Scientist: What is the target, and where does the antibody sit on it?

Colleague: It is a bacterial acylphosphatase. The antibody Fv is modelled against a helix and the neighbouring strands. All structures and effects on binding discussed here are computed estimates, with no experiment behind them.

Scientist: The target sequence is: MAIKKKTVKVSHRAHVFYAGRVQGVGFRYTAEKIALEIGLVGWVKNLPDNRVEIVCEGSAVQIQKFLEGIKTSFLGPYIKKVTCNWEKPIGQFKDFSVEFCC

The starting Fv, numbered sequentially along each chain, is: VH: QVQLVQSGAEVKKPGASVKVSCKASGYTFTSYAMNWVRQATGQGLEWMGWIIPNIGDTGYAQKFQGRVTMTRNTSISTAYMELSSLRSEDTAVYYCARALNQIILGLIGYWGQGTTVTVSS VL: QSVLTQPPSVSAAPGQKVTISCSGSSSLIGFILVSWYQQLPGTAPKLLIYDNNKRASGIPDRFSGSKSGTSATLGITGLQTGDEADYYCGTTDLDDEPILVFGGGTKLTVL

Structure prediction before any mutation:
């Protein structure tokens, strides 16, 4: 089994909000796992309004694979609404982590 | 409610450039990628590229790299596609085509009416 | 040079069922979510099916989609003369940059 290269060329950023039954279902762990397999950097956290927030940076291909990966995973049926903003990257992330809001 | 209204037909000579406009309404223009797709008479659909209007970033099909420029003016919710160094094989109907959702750049949900560009000597 | 292969034409009588195939080449990366577009003569295309099997708004349930491995299928039942059109599959090629790929198109004739 070949080990996938983890180096990320950051050219894009996505800022994503998930609404629905998205907390308490393993969302953050699953998102982190997918992001790490793809090689994205950024973070995921629960919001006080019951949404999940993700910021990720990488190539446009990597980000789209990540977002499609979440949509087609077991998480898909829990998601009722997604808001996604494509932004200019900041370039300050070194890994992908679960963040704590409050 | 989503509407994409394109500029009118163009007749051009070989070597010229054409700039097609696409005025969007009925949605938040900056939230969705805009694609451009062309179709020569009796031929299939050919993707040309996308633009992310919020940041102005673009991705072009390799065939058009160096000849195509996609831009937008967010204050008037209008996307543009300019194709330079026109040849007779560029004669086609050109469509602007909005992504269905905010996630997948190339999943087209809505199409403009098309703009016929004829390149003849 | 389409990485998505469709039959060039299919035909069936009114009331019958037809299927249109869309095969991804083995080199295509990202043939995961397939869309289908209908283009009536003289008009712009419109979205029929997205995410392999979800109908776009306003599309009757006579239109269906499925995907298995590297093959996707558009099904149309209860054929009507108004279904006579060109049909295109589409997907995103995710190898280097997200690029939209269309199949070559299938002309449906209702006899």
């Amino acid at each position: 089994m070949a080990i996938k290269k983890k180096t990320v060329k950051v050219s894009h950023r996505a800022h994503v909000f998930y609404a629905g039954r998205v907390q308490g279902v393993g969302f953050r762990y699953t998102a982190e796992k997918i992001a790490l397999e793809i090689g994205l950097v950024g973070w995921v956290k629960n919001l006080p309004d019951n949404r999940v927030e993700i910021v990720c940076e990488g190539s446009a291909v990597q980000i789209q694979k990540f977002l499609e990966g979440i949509k087609t995973s077991f998480l898909g049926p829990y998601i009722k609404k997604v808001t996604c903003n494509w932004e200019k990257p900041i370039g300050q992330f070194k890994d992908f982590s679960v963040e704590f809001c409050c | 409610q989503v509407q994409l209204v394109q500029s009118g037909a163009e007749v051009k000579k070989p070597g010229a450039s054409v700039k097609v406009s696409c005025k969007a309404s009925g949605y938040t223009f900056t939230s969705y990628a805009m694609n451009w797709v062309r179709q020569a008479t009796g031929q299939g659909l050919e993707w040309m590229g996308w633009i992310i209007p919020n940041i102005g970033d673009t991705g072009y099909a390799q065939k058009f790299q160096g000849r195509v420029t996609m831009t937008r003016n967010t204050s008037i919710s209008t996307a543009y596609m300019e194709l330079s160094s026109l040849r007779s094989e560029d004669t086609a109907v050109y469509y602007c085509a909005r992504a269905l959702n905010q996630i997948i750049l190339g999943l087209i949900g809505y199409w403009g009416q098309g703009t016929t560009v004829t390149v003849s000597s | 040079q389409s990485v998505l292969t469709q039959p060039p034409s299919v035909s069936a009588a009114p009331g019958q069922k037809v299927t249109i195939s869309c095969s991804g080449s083995s080199s295509l990366i990202g043939f995961i979510l397939v869309s289908w577009y209908q283009q009536l003569p003289g008009t712009a295309p419109k979205l029929l099916i997205y995410d392999n099997n979800k109908r776009a708004s306003g599309i009757p349930d006579r239109f269906s989609g499925s995907k298995s491995g590297t093959s996707a299928t558009l099904g149309i039942t209860g054929l009507q003369t108004g279904d006579e059109a060109d049909y295109y599959c589409g997907t995103t090629d995710l190898d280097d940059e997200p690029i939209l790929v269309f199949g070559g198109g299938t002309k449906l004739t209702v006899l």

What does light D95T do?

Colleague: The modelled interface is essentially unchanged. Light Asp95, in CDR-L3, only grazes target Val61, and threonine finds no lasting contact, so little seems to be at stake. The starting design remains the current lead.

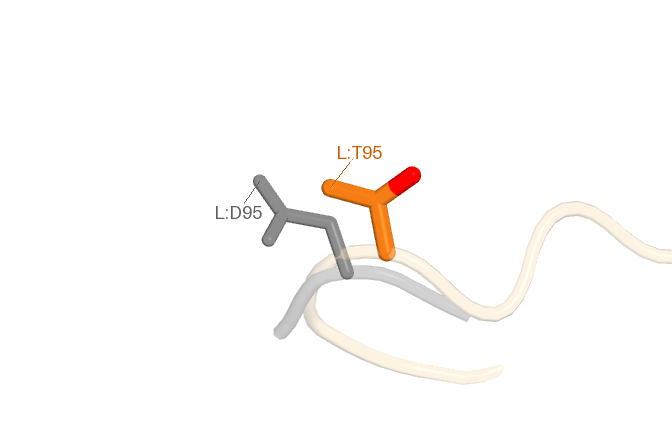
Light D95T is shown with the old side chain gray and the new one orange; target residues, blue in other close-ups, are too distant to appear. Dashes in these pictures mark polar contacts in a single prediction; some don't hold up in repeat predictions, and the text doesn't count them.

Scientist: And light I29M, in CDR-L1?

Colleague: The modelled interface deteriorates. Light Ile29 merely brushes target Lys65, yet the methionine mutant cannot be placed reliably on the target. So faint a contact doesn't explain the loss.

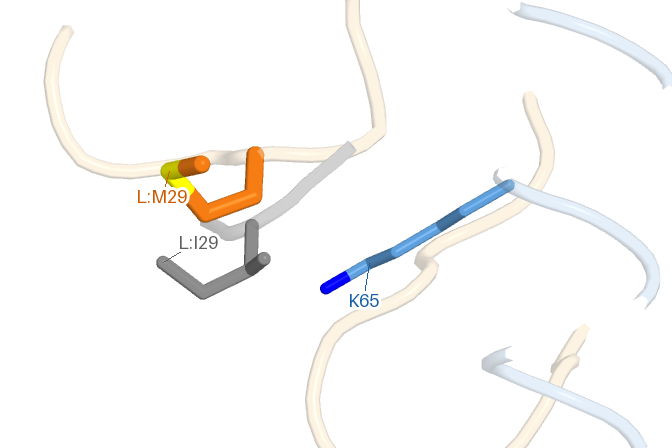
Light I29M is shown with target Lys65.

Scientist: What about heavy N54W/light P98F?

Colleague: That pair makes the modelled interface deteriorate sharply. In the current lead, heavy Asn54 in CDR-H2 hydrogen-bonds to the backbone of target Trp86, while light Pro98 in CDR-L3 rests against target Ala60 and Val61. The mutant has no dependable binding pose. Either large ring might be hard to accommodate, but their effects can't be separated.

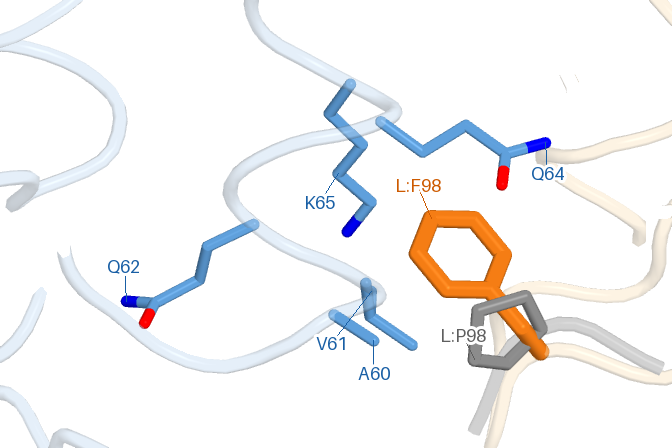
Light P98F, with the mutant laid onto the earlier design's pose, is shown with target Ala60, Val61, Gln62, Gln64 and Lys65.

Scientist: How does heavy N54F fare alone?

Colleague: Again the modelled interface deteriorates badly, and the pose becomes uncertain. Phenylalanine cannot reproduce asparagine's side-chain hydrogen bond to target Trp86. Both aromatic replacements are consistent with this position needing a small polar group.

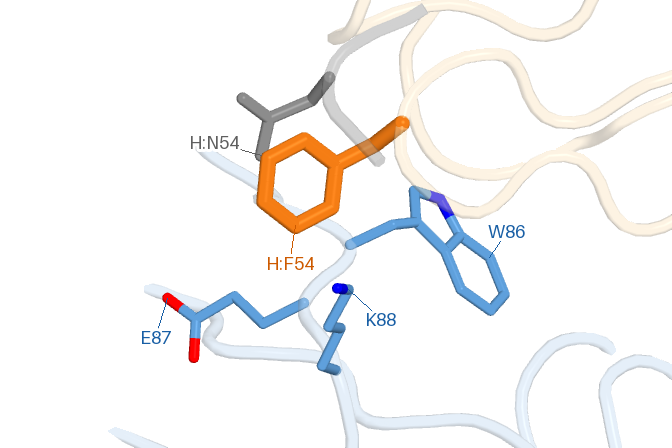
Heavy N54F is shown with target Trp86, Glu87 and Lys88.

Scientist: What happens with light D51N, in CDR-L2?

Colleague: The modelled interface holds level. Light Asp51 forms a salt bridge with target Lys71, whereas the similarly sized, neutral asparagine just skims target Glu68. The charge appears dispensable here, though the current lead keeps aspartate.

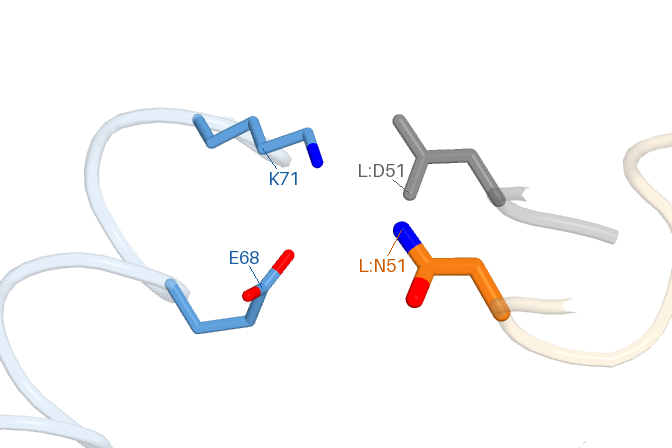
Light D51N is shown with target Glu68 and Lys71.

Scientist: And heavy D57S, in CDR-H2?

Colleague: The modelled interface improves greatly, and this mutant becomes the current lead. Heavy Asp57 hydrogen-bonds to target His12; serine keeps such a bond and also nestles against the histidine. Elsewhere, heavy Trp50 now meets target Ala60, light Leu94 reaches target Val61, and heavy Ile103 gains a backbone hydrogen bond to target Gln64. Perhaps the smaller, uncharged residue lets the antibody settle closer.

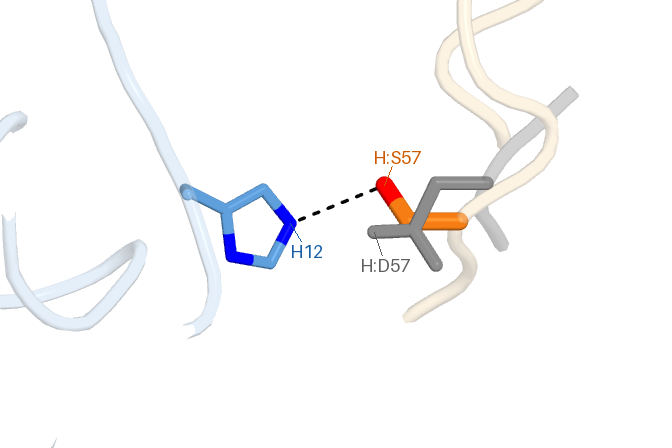
Heavy D57S is shown with target His12.

Scientist: With that serine in place, what does light D51E do?

Colleague: It brings a large deterioration in the modelled interface. Glutamate preserves the salt bridge to target Lys71, but light Ile32 and Leu33 lose their packing with target Thr72 and Lys71, respectively. Target Gln64 gains contact with heavy Leu105 while losing its bond to the heavy Ile103 backbone. Since asparagine is tolerated in the starting design, the extra length is the likelier problem.

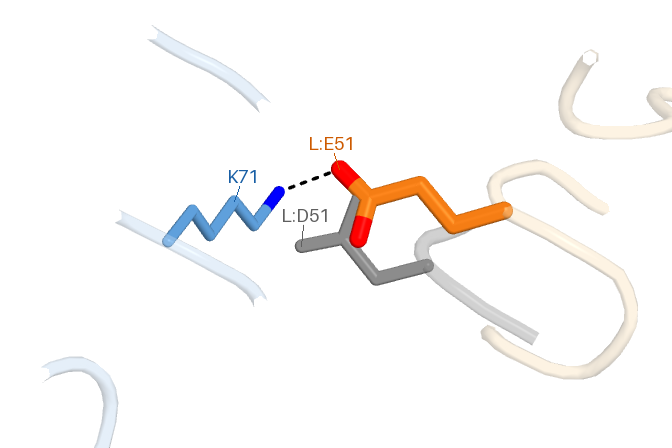
Light D51E is shown with target Lys71.

Scientist: How about heavy L105Q, in CDR-H3?

Colleague: The modelled interface deteriorates steeply. Heavy Leu105 lies against target Trp86, and its backbone hydrogen-bonds to target Gln64. Glutamine still meets the tryptophan, but that bond disappears, as does light Pro98's contact with target Gln64. A nonpolar side chain probably seats the loop better beside the aromatic ring.

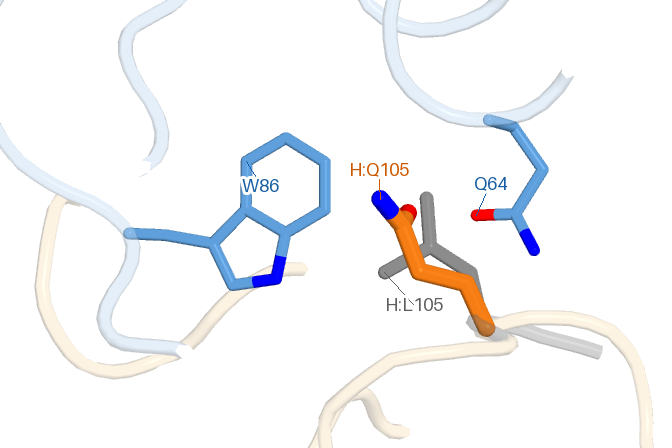
Heavy L105Q is shown with target Gln64 and Trp86.

Scientist: What comes of heavy I52F/I104N?

Colleague: A severe deterioration of the modelled interface. In CDR-H2, heavy Phe52 contacts target Trp86 as isoleucine does. In CDR-H3, heavy Ile104 lightly touches target Gln64, Glu68 and Lys71, and asparagine no longer reaches the lysine. Packing also lapses between heavy Ser57 and target His12, light Leu33 and target Lys71, and light Pro98 and target Gln64. Added bulk, added polarity or both could be responsible.

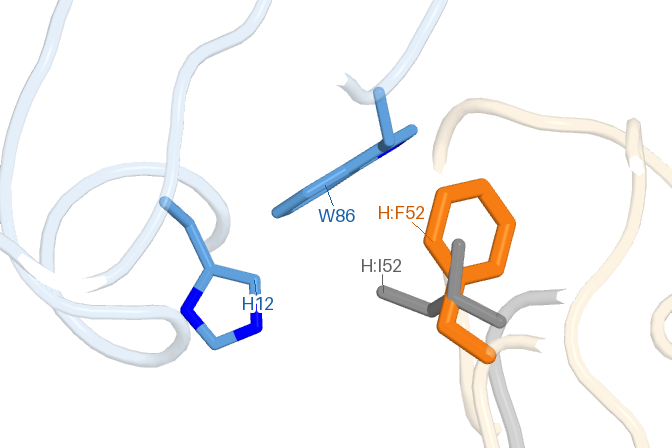
Heavy I52F is shown with target His12 and Trp86.

Scientist: And heavy I103P/light D51M?

Colleague: Here too the modelled interface deteriorates greatly. Heavy Ile103, in CDR-H3, sits against target Leu67 and Val82. Proline contacts target Leu67 and Cys84 but loses the backbone bond to Gln64, plausibly because it constrains the loop and lacks an amide hydrogen. Light Met51 replaces the salt bridge to target Lys71 with simple packing. Light Leu33 loses that lysine, and heavy Ile55 loses target Lys88. Light Lys54 no longer holds a like charge near target Lys71, but that evidently doesn't compensate. Neither mutation can be singled out.

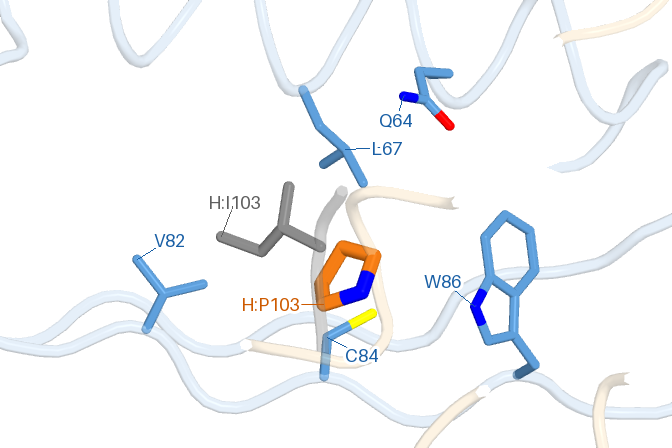
Heavy I103P is shown with target Gln64, Leu67, Val82, Cys84 and Trp86.

Scientist: What does light L94Q do in CDR-L3?

Colleague: The modelled interface deteriorates by a wide margin. Light Leu94 spans target Val61, Gln64 and Lys65, while glutamine retains only the lysine, adding a backbone hydrogen bond. CDR-H3 gains some packing, but heavy Ile103 loses its bond to target Gln64, and light Ile32 and Leu33 lose helix contacts. Leucine's branched hydrocarbon seems better suited to the valine and the carbon stems of its neighbours.

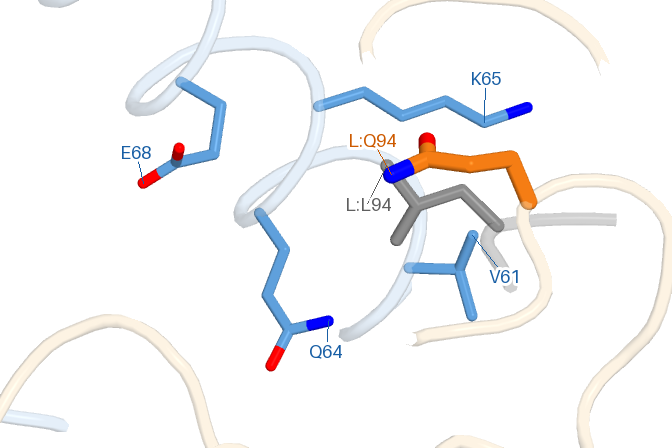
Light L94Q is shown with target Val61, Gln64, Lys65 and Glu68.

Scientist: How does heavy I52W turn out?

Colleague: It causes a major deterioration of the modelled interface. Tryptophan keeps the contact with target Trp86 and even hydrogen-bonds to its backbone. However, heavy Gln102 loses its own backbone bond to that residue, and heavy Ser57 and light Pro98 lose packing with target His12 and Gln64, respectively. Those packing losses also occur in the mutant carrying heavy Phe52, suggesting that a ring here displaces its neighbours.

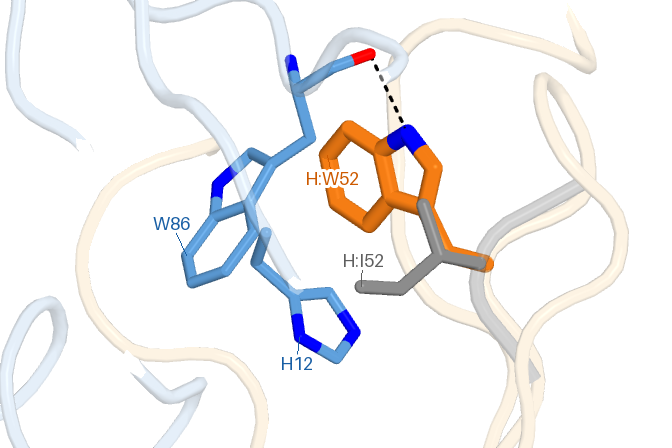
Heavy I52W is shown with target His12 and Trp86.

Scientist: And light I29F?

Colleague: The modelled interface stays much the same, so the current lead stands. Neither isoleucine nor phenylalanine keeps a steady hold on the target in this background. Tolerance of the ring makes size alone an unlikely explanation for the methionine result.

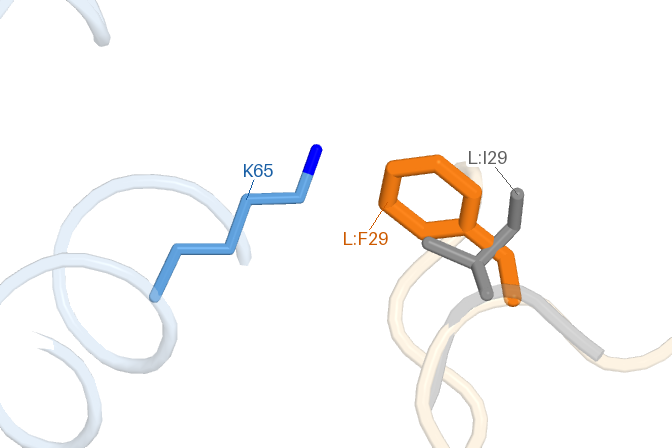
Light I29F is shown with target Lys65.

Scientist: What about light D96E, in CDR-L3?

Colleague: There is no appreciable change in the modelled interface, and the mutation isn't kept. Both acids only graze target Val61, so the added length probably has room at this edge.

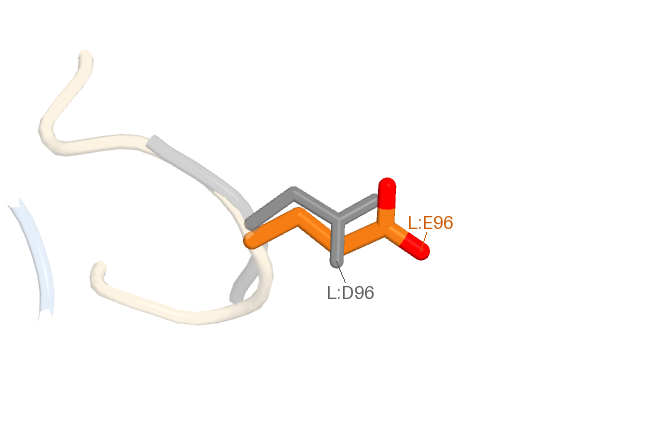
Light D96E is shown with no target residue near enough to draw.

Scientist: How does light P98V fare?

Colleague: The modelled interface improves, making this the current lead, with heavy D57S retained. Valine covers target Ala60, Val61 and Gln64 just as proline does, and light Asp51 adds packing against target Lys71. A compact nonpolar residue with a freer backbone may fit better, though the unchanged local contacts don't establish that.

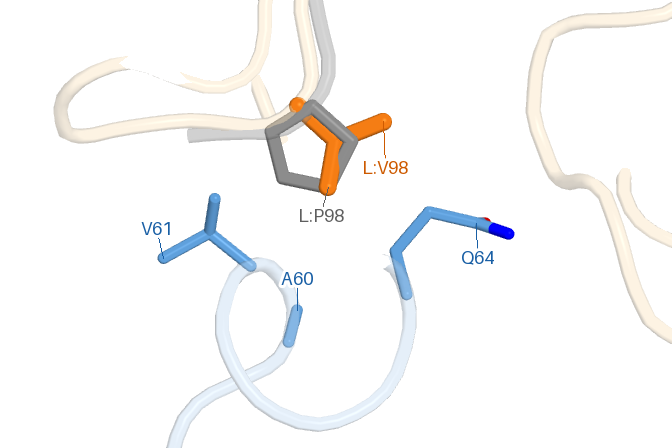
Light P98V is shown with target Ala60, Val61 and Gln64.

Scientist: And heavy I103E/I104F?

Colleague: This pair improves the modelled interface and joins the current lead. Heavy Glu103 keeps the backbone bond to target Gln64 and the contact with Val82, exchanging Leu67 for Cys84. Heavy Ile104 by now rests on target Glu68 and Lys71, and phenylalanine extends that coverage to Leu67. Heavy Leu105 gains packing with target Gln64, the light Asp95 backbone bonds to target Lys65, and light Ile32 replaces Leu33 against target Glu68. The ring may cover the helix more fully, but neither mutation is assessed alone.

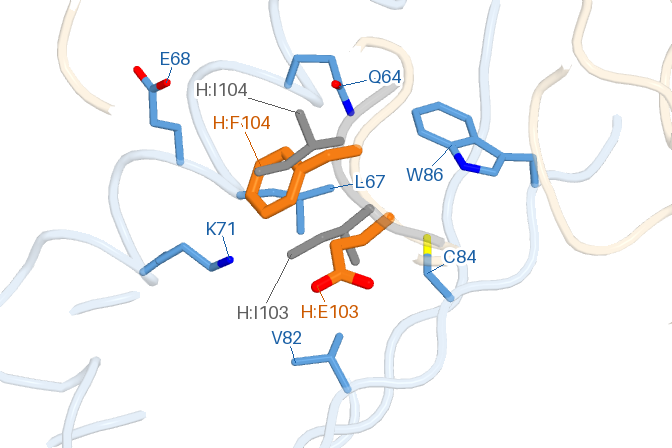
Heavy I103E/I104F is shown with target Gln64, Leu67, Glu68, Lys71, Val82, Cys84 and Trp86.

Scientist: Which design is best overall?

Colleague: The one carrying heavy D57S/I103E/I104F and light P98V. Its modelled interface is greatly improved over the start and is predicted with confidence. Its sequence is: VH: QVQLVQSGAEVKKPGASVKVSCKASGYTFTSYAMNWVRQATGQGLEWMGWIIPNIGSTGYAQKFQGRVTMTRNTSISTAYMELSSLRSEDTAVYYCARALNQEFLGLIGYWGQGTTVTVSS VL: QSVLTQPPSVSAAPGQKVTISCSGSSSLIGFILVSWYQQLPGTAPKLLIYDNNKRASGIPDRFSGSKSGTSATLGITGLQTGDEADYYCGTTDLDDEVILVFGGGTKLTVL

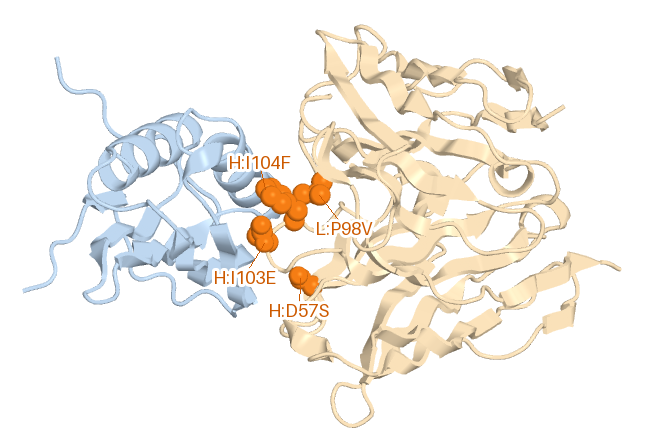
The whole final complex is shown with the target pale blue, the binder pale orange and the side chains that differ from the start as orange spheres.

Scientist: So what does this target want from a binder?

Colleague: Along the strands, the predictions favor aliphatic side chains at heavy 52 and 105 around target Trp86, with small polar ones at heavy 54 and 57 for the target's Trp86 backbone and His12. Heavy Gln102 adds hydrogen bonds to target Cys84 and Trp86, and heavy Ile55 covers target Glu87 and Lys88.

Along the helix, they favor leucine at light 94 and valine at light 98 around target Val61, and a short aspartate or asparagine at light 51 near target Lys71. Heavy Glu103 and Phe104 are favored as a pair, with the CDR-H3 backbone bonded to target Gln64.

They disfavor aromatic rings at heavy 52 and 54, glutamine at heavy 105 or light 94, glutamate at light 51, methionine at light 29, and heavy Pro103 combined with light Met51. A new hydrogen bond or a preserved salt bridge doesn't ensure better predicted binding when the surrounding contacts slip.